Interviewer: The target is the bacterial divalent-cation tolerance protein CutA: MAPTALVVLTTLATDADARTLVTALLAERLIACGTLLPAGRSLYRWEGEVSEESEVVVLLKTDVSRWEALCRAVRERHPYEVPELLALRVDQGFEPYLSWLTSEVVG

The starting nanobody, numbered sequentially along its chain, is: QLQLVESGGGLVQAGGSLRLSCTASGSYLSMGWFRQGPGKEREFVAVIRVYYDETYYVDSVKGRFTISRDNAKNTLYLQMNSLKSEDTAVYYCAANNRRKSSDLTYWGKGTRVTVSS

The two are predicted to dock like this:
Amino acid sequence: MAPTALVVLTTLATDADARTLVTALLAERLIACGTLLPAGRSLYRWEGEVSEESEVVVLLKTDVSRWEALCRAVRERHPYEVPELLALRVDQGFEPYLSWLTSEVVG
Amino acid sequence: QLQLVESGGGLVQAGGSLRLSCTASGSYLSMGWFRQGPGKEREFVAVIRVYYDETYYVDSVKGRFTISRDNAKNTLYLQMNSLKSEDTAVYYCAANNRRKSSDLTYWGKGTRVTVSS
Repeated sequence: MAPTALVVLTTLATDADARTLVTALLAERLIACGTLLPAGRSLYRWEGEVSEESEVVVLLKTDVSRWEALCRAVRERHPYEVPELLALRVDQGFEPYLSWLTSEVVG
Repeated sequence: QLQLVESGGGLVQAGGSLRLSCTASGSYLSMGWFRQGPGKEREFVAVIRVYYDETYYVDSVKGRFTISRDNAKNTLYLQMNSLKSEDTAVYYCAANNRRKSSDLTYWGKGTRVTVSS
């Protein structure tokens, strides 16, 4: 059976915003873990030009069973108008970690 | 720089109807209406969020006001029915065109609506 775990990508403007979001999602048991990466640069096209901004990449660890609730929480709590929220299916995982992850997100 | 031009304001009797228009000079992610009545602070009226295809209204106008848009004309409408004297205000169109903020930072100059009893 394939794992039901997800790694979810999102970005925020600052470390403080990322800590605030991750802390709220943990409190609601919507994620088991949020890993904040050092701030990077995002480049994208807007109004015919390339824009560049600093962003903090966040890796959220959760389960497919929490996806809908996570989307609702992000709509309420993420400061962006259209946040990045991309779920990656875990193909293989270390079983003790997967068991821990599932136990943390059961609400 | 996103520009917003409102039109459609005027004088109307209580119980009447009026339709406001706001034409945008470019793309936006959300656009809506605010109003400022005499001696009052500016208040939210209605907004449409483009990528969510959702609309939101302040409680005092629910059931009476309808926000809609015509994408071909890049125009937002506010249909105001069953108007009351407390709806008297300058109505402002406002928009956001940035993905990474929900702040409405572009504003029109306003169109006056007067509801007489």

Designer: All structures and outcomes here are predictions from a structural model, plausible but not verified by measurement.

Interviewer: The binder's Arg98 forms a salt bridge with the target's Glu53. Say whether Arg98Gly raises predicted binding.

Designer: It doesn't; it lowers it, so the starting design stays. The model cannot place this variant reliably. Losing the bridge or making the loop more flexible could be responsible.

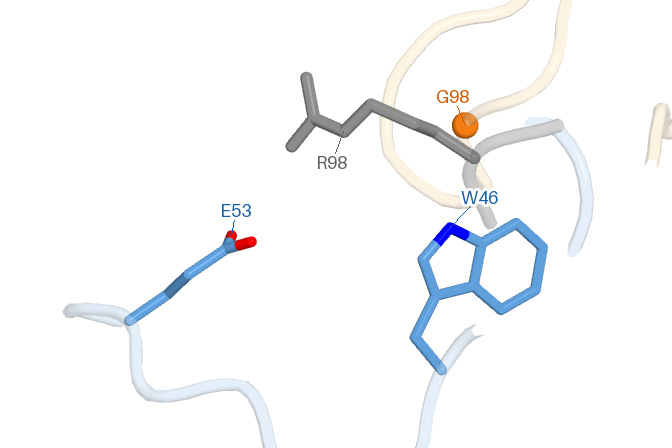
Arg98Gly, with the old side chain gray, the new residue orange, and the target's Trp46 and Glu53 blue. Throughout, dashed lines are the polar contacts of just the one model drawn; the text goes by what most predictions agree on, which may be fewer bonds.

Interviewer: The binder's Leu29 rests against CutA's Glu81, while Arg49 pairs with that glutamate near CutA's Arg75. With Leu29Asn/Arg49Tyr, does the binder become less sticky?

Designer: No, it is predicted to be about equally sticky, and neither mutation is kept. Tyr49 lies against Glu81, while Asn29 hardly reaches the target. New hydrogen bonds from the binder's Ser30 and Asn96 to Glu81 may offset the lost salt bridges of Arg49 and Arg98.

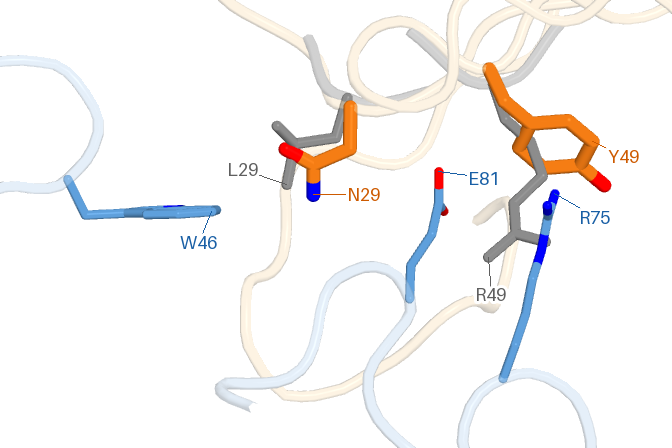
Leu29Asn/Arg49Tyr, with the target's Trp46, Arg75 and Glu81.

Interviewer: The binder's Lys100 bridges to CutA's Glu53 and Glu55, and Ser102 grazes CutA's Pro79 and Glu81. Tell me what Lys100Arg/Ser102Arg does to affinity.

Designer: It raises predicted affinity, giving the best design so far. Arg100 keeps both bridges and hydrogen-bonds to the target's Tyr80 and the backbone of its Ser54. Arg102 bonds to the target backbone at Arg75, His78 and Tyr80. Arginine's reach and multiple donors probably suit these carbonyls, though this variant cannot separate the mutations.

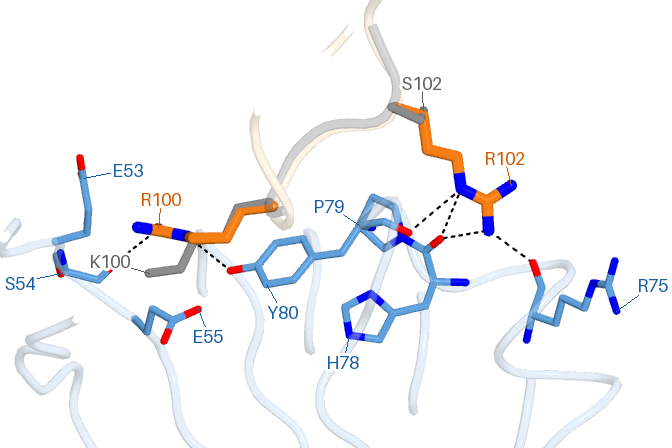
Lys100Arg/Ser102Arg, with target residues including Glu53, Glu55, Arg75, His78 and Tyr80.

Interviewer: The binder's Tyr52 leans on CutA's Arg75 and bonds to its Glu81 backbone, while Arg102 holds those carbonyls. Does Tyr52Gln/Arg102Thr lose or gain affinity?

Designer: It loses affinity in the model and is dropped. Gln52 keeps the hydrogen bond but not the packing, and Thr102 touches Glu81 without arginine's backbone bonds. Either loss could matter.

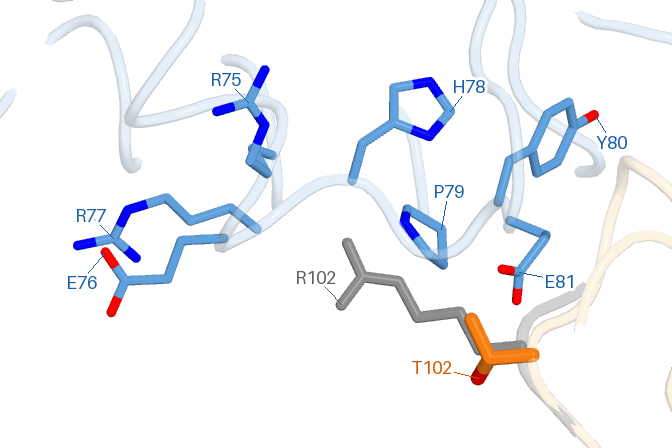
Arg102Thr, with the target's Arg75 through Glu81.

Interviewer: The binder's Arg99 pairs backbones with CutA's Glu81 and Val82, adding another bond to Val82, and Arg100 bridges to CutA's Glu53 and Glu55. Does Arg99Ile/Arg100Trp weaken binding?

Designer: Yes, predicted binding falls sharply, so both arginines stay. Backbone pairing survives and both replacements pack against the target, but the extra bond and the bridges vanish. Hydrophobic contact seems a poor substitute on this acidic surface.

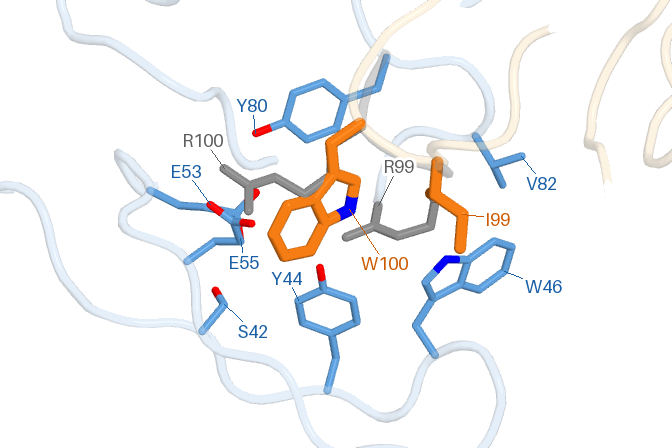
Arg99Ile/Arg100Trp, with target residues including Trp46, Glu53, Glu55 and Val82.

Interviewer: The binder's Ser30 brushes CutA's Glu81, and Arg98 still pairs with CutA's Glu53. Say whether Ser30Thr/Arg98Asn raises binding.

Designer: It does in the prediction, and this becomes the best design so far. Thr30 hydrogen-bonds to Glu81, Asn98 meets the target's Trp46, and the binder's Tyr106 gains a bond to the target's Glu47. Together these apparently outweigh the lost bridge.

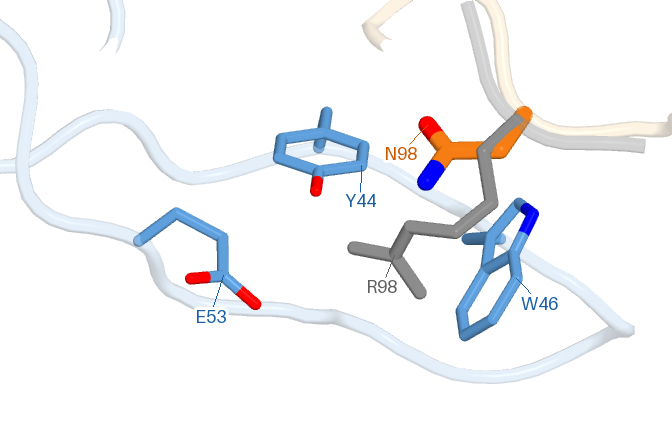
Arg98Asn, with the target's Tyr44, Trp46 and Glu53.

Interviewer: The binder's Arg49 bridges to CutA's Glu81 but sits near its like-charged Arg75. With Arg49Ser, does the binder become less sticky?

Designer: Yes, it is predicted to be less sticky, so serine is not kept. It scarcely reaches Glu81, and the binder's Asn97 and Tyr106 lose their bonds to CutA's Glu47. Relieving the repulsion seems not to repay those losses.

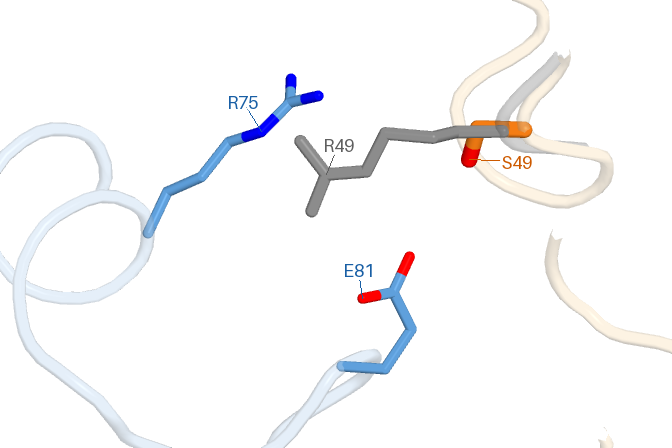
Arg49Ser, with the target's Arg75 and Glu81.

Interviewer: The binder's Glu54 forms a salt bridge with CutA's Arg75, and Arg99 holds CutA's Glu81 and Val82. Tell me what Glu54Phe/Arg99Tyr does to affinity.

Designer: It greatly lowers computed affinity and is discarded. Phe54 finds no lasting contact, and Tyr99 keeps the backbone pairing but loses the extra Val82 bond. Removing either charged side chain may contribute.

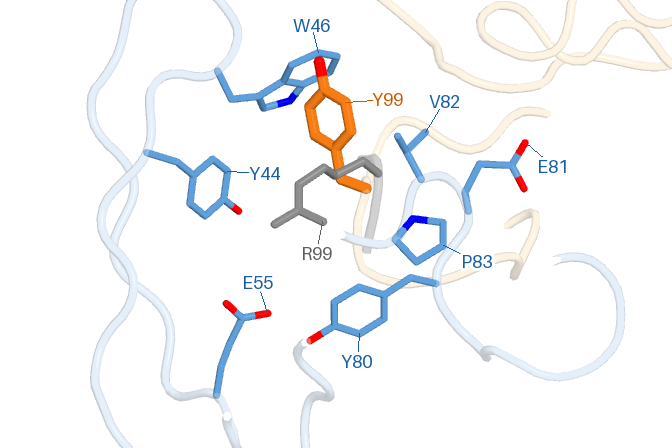
Arg99Tyr, with target residues including Trp46, Glu81 and Val82.

Interviewer: Back to the binder's Arg49, beside CutA's Glu81 and Arg75. Does Arg49Lys lose or gain affinity?

Designer: It gains predicted affinity and becomes the best design so far. Lysine keeps both the Glu81 bridge and the proximity to Arg75, while the binder's Leu29 loses contact with Glu81. These contacts don't explain the gain.

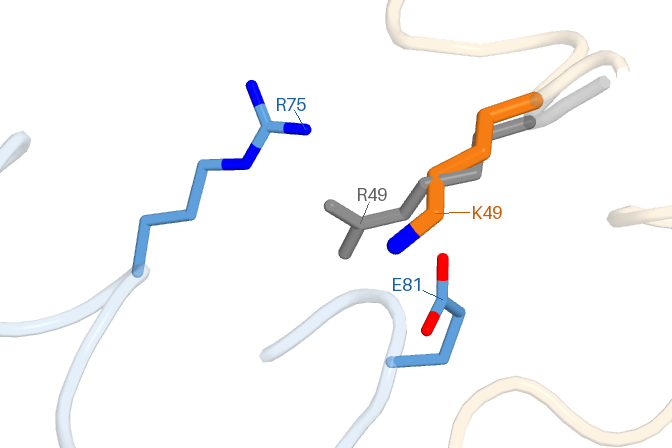
Arg49Lys, with the target's Arg75 and Glu81.

Interviewer: The binder's Glu54 pairs with CutA's Arg75, while Asn97 touches CutA's Trp46 and hydrogen-bonds to its Glu47. Does Glu54Tyr/Asn97His weaken binding?

Designer: Yes, severely in the model, so neither is adopted. Tyr54 has no stable partner, His97 merely rests against Glu47, and the binder's Tyr106 loses its bond there too. The missing polar interactions are the likely cost.

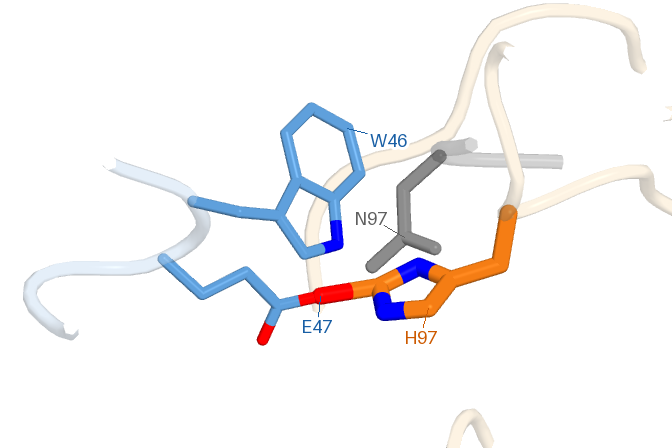
Asn97His, with the target's Trp46 and Glu47.

Interviewer: The binder's Tyr52 contacts CutA's Arg75 and Glu81, and Arg99 grips CutA's Glu81 and Val82. Say whether Tyr52Ala/Arg99Tyr raises binding.

Designer: It doesn't; predicted binding drops steeply, and the variant is set aside. Ala52 loses touch with the target. Tyr99 packs against CutA's Tyr44, Trp46 and Val82 but again lacks the extra bond, so added aromatic contact apparently cannot compensate.

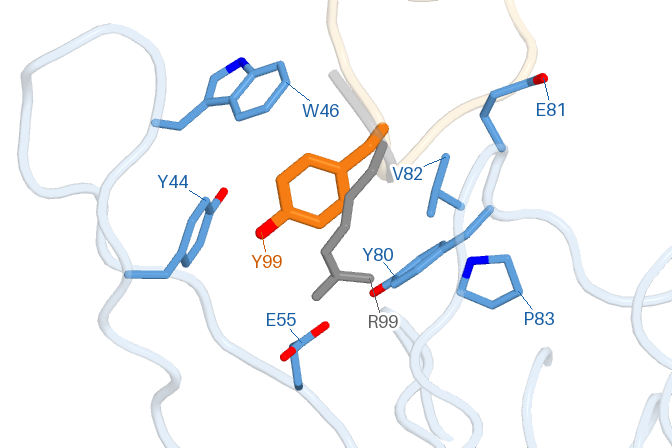
Arg99Tyr, with target residues including Tyr44, Trp46 and Val82.

Interviewer: The binder's Asn98 now only skims CutA's Trp46 and Glu81. With Asn98Lys, does the binder become less sticky?

Designer: Yes, less sticky by prediction, so asparagine stays. Lys98 just grazes Glu81, while the binder's Asn97 and Tyr106 lose their bonds to CutA's Glu47. Position 98 may act by shaping the loop around it.

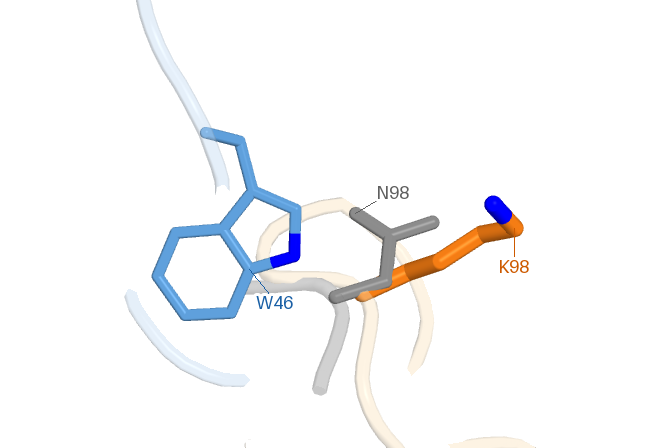
Asn98Lys, with the target's Trp46.

Interviewer: The binder's Arg100 bridges to CutA's Glu53 and Glu55 and bonds to its Tyr80. Tell me what Arg100Lys does to affinity.

Designer: It leaves predicted affinity about unchanged, and arginine is retained. Lysine loses the Tyr80 bond but keeps both bridges, so charge seems to be what counts. That suggests Arg102 supplies most of the earlier gain from Lys100Arg/Ser102Arg.

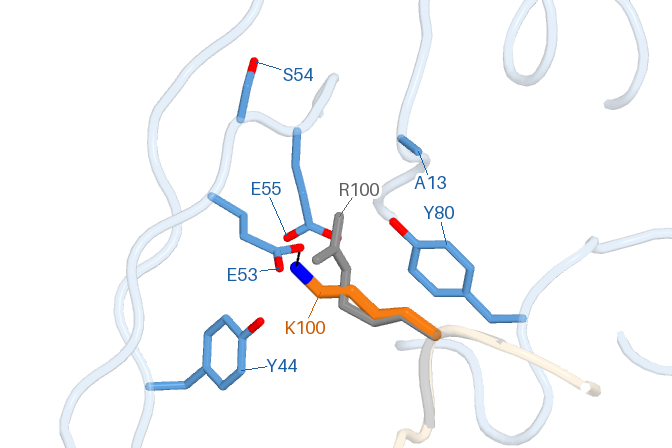
Arg100Lys, with target residues including Tyr44, Glu53, Glu55 and Tyr80.

Interviewer: The binder's Tyr52 engages CutA's Arg75 and Glu81, whereas Ser101 lightly touches CutA's Tyr80 and Glu81. Does Tyr52His/Ser101Pro lose or gain affinity?

Designer: It loses a great deal of predicted affinity and is dropped. No reliable arrangement emerges, so contacts can't explain why. Proline might distort the loop between the binder's Arg100 and Arg102, or histidine might replace tyrosine poorly.

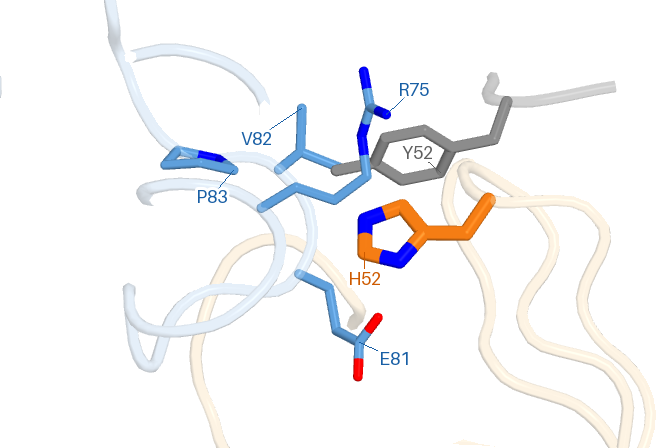
Tyr52His, with the target's Arg75, Glu81, Val82 and Pro83.

Interviewer: The binder's Arg100 pairs with CutA's Glu53 and Glu55, and Arg102 bonds to CutA's backbone at Arg75 and His78 through Tyr80. Does Arg100Leu/Arg102Tyr weaken binding?

Designer: Yes, modelled binding is far weaker, so the arginines remain. The new contacts are uncertain, but leucine cannot form salt bridges and tyrosine cannot match arginine's donors, so both anchors are probably lost.

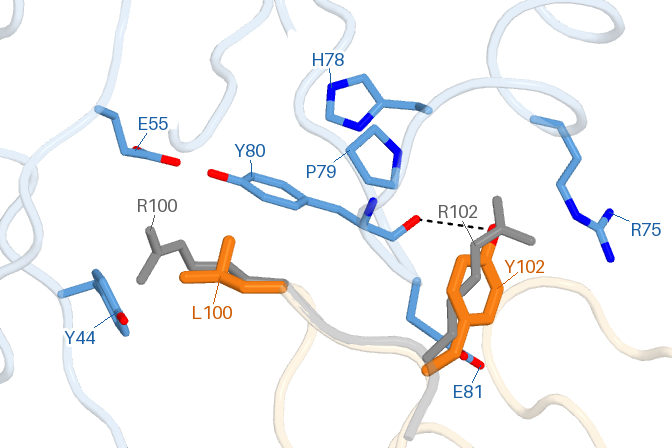
Arg100Leu/Arg102Tyr, with target residues including Glu55, Arg75, His78 and Tyr80.

Interviewer: The binder's Arg99 has its backbone pairing with CutA's Glu81 and Val82, plus the extra Val82 bond. Say whether Arg99Pro raises binding.

Designer: It doesn't; it lowers predicted binding and is not kept. The model preserves backbone pairing and packing against Val82, but the extra bond disappears. That loss, the missing charge or proline's rigidity could each contribute.

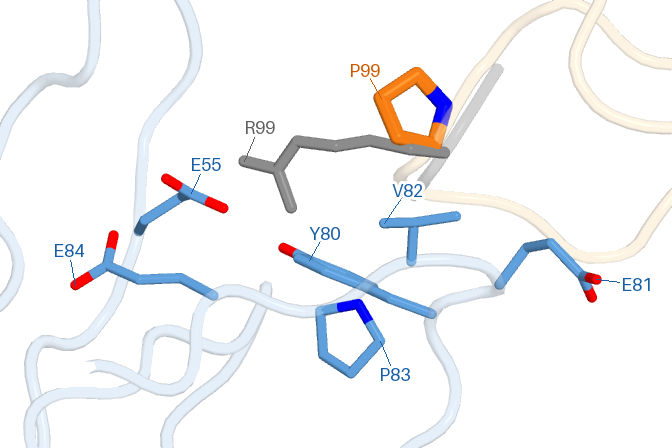
Arg99Pro, with the target's Glu55 and Tyr80 through Glu84.

Interviewer: Which design is best overall?

Designer: The one carrying Ser30Thr/Arg49Lys/Arg98Asn/Lys100Arg/Ser102Arg. It is predicted to bind far better than the start, with a confidently modelled interface.

Its sequence is: QLQLVESGGGLVQAGGSLRLSCTASGSYLTMGWFRQGPGKEREFVAVIKVYYDETYYVDSVKGRFTISRDNAKNTLYLQMNSLKSEDTAVYYCAANNNRRSRDLTYWGKGTRVTVSS

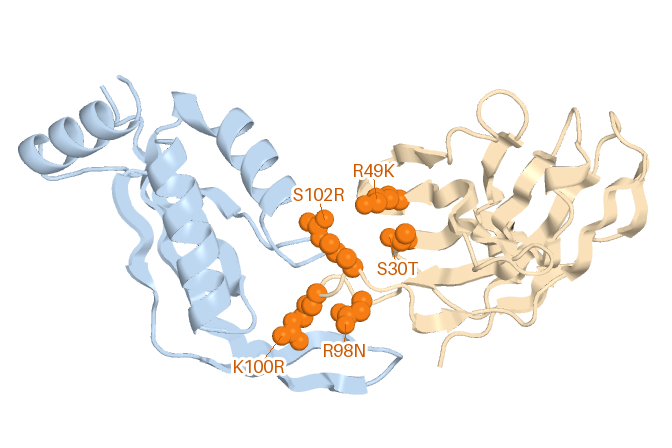
The whole final complex, with the target pale blue, the binder pale orange, and side chains that differ from the start as orange spheres.

Interviewer: What does this target want from a binder?

Designer: The predictions favor a positively charged loop rich in hydrogen-bond donors. In the binder, that means Arg99 against CutA's Glu81 and Val82, arginine or lysine at 100 for CutA's Glu53 and Glu55, and Arg102 for the target's backbone carbonyls at Arg75 and His78 through Tyr80.

Around that loop, they favor lysine at binder position 49 for CutA's Glu81, and asparagine at 98, introduced together with Thr30. The binder's Tyr52 and Glu54 meet CutA's Arg75, while Asn97 and Tyr106 bond to CutA's Glu47, though no variant isolates their contributions.

They argue against trading these charged and polar contacts for hydrophobic or aromatic bulk, shortening binder residue 49 to serine, and putting glycine or lysine at 98 or proline at 99.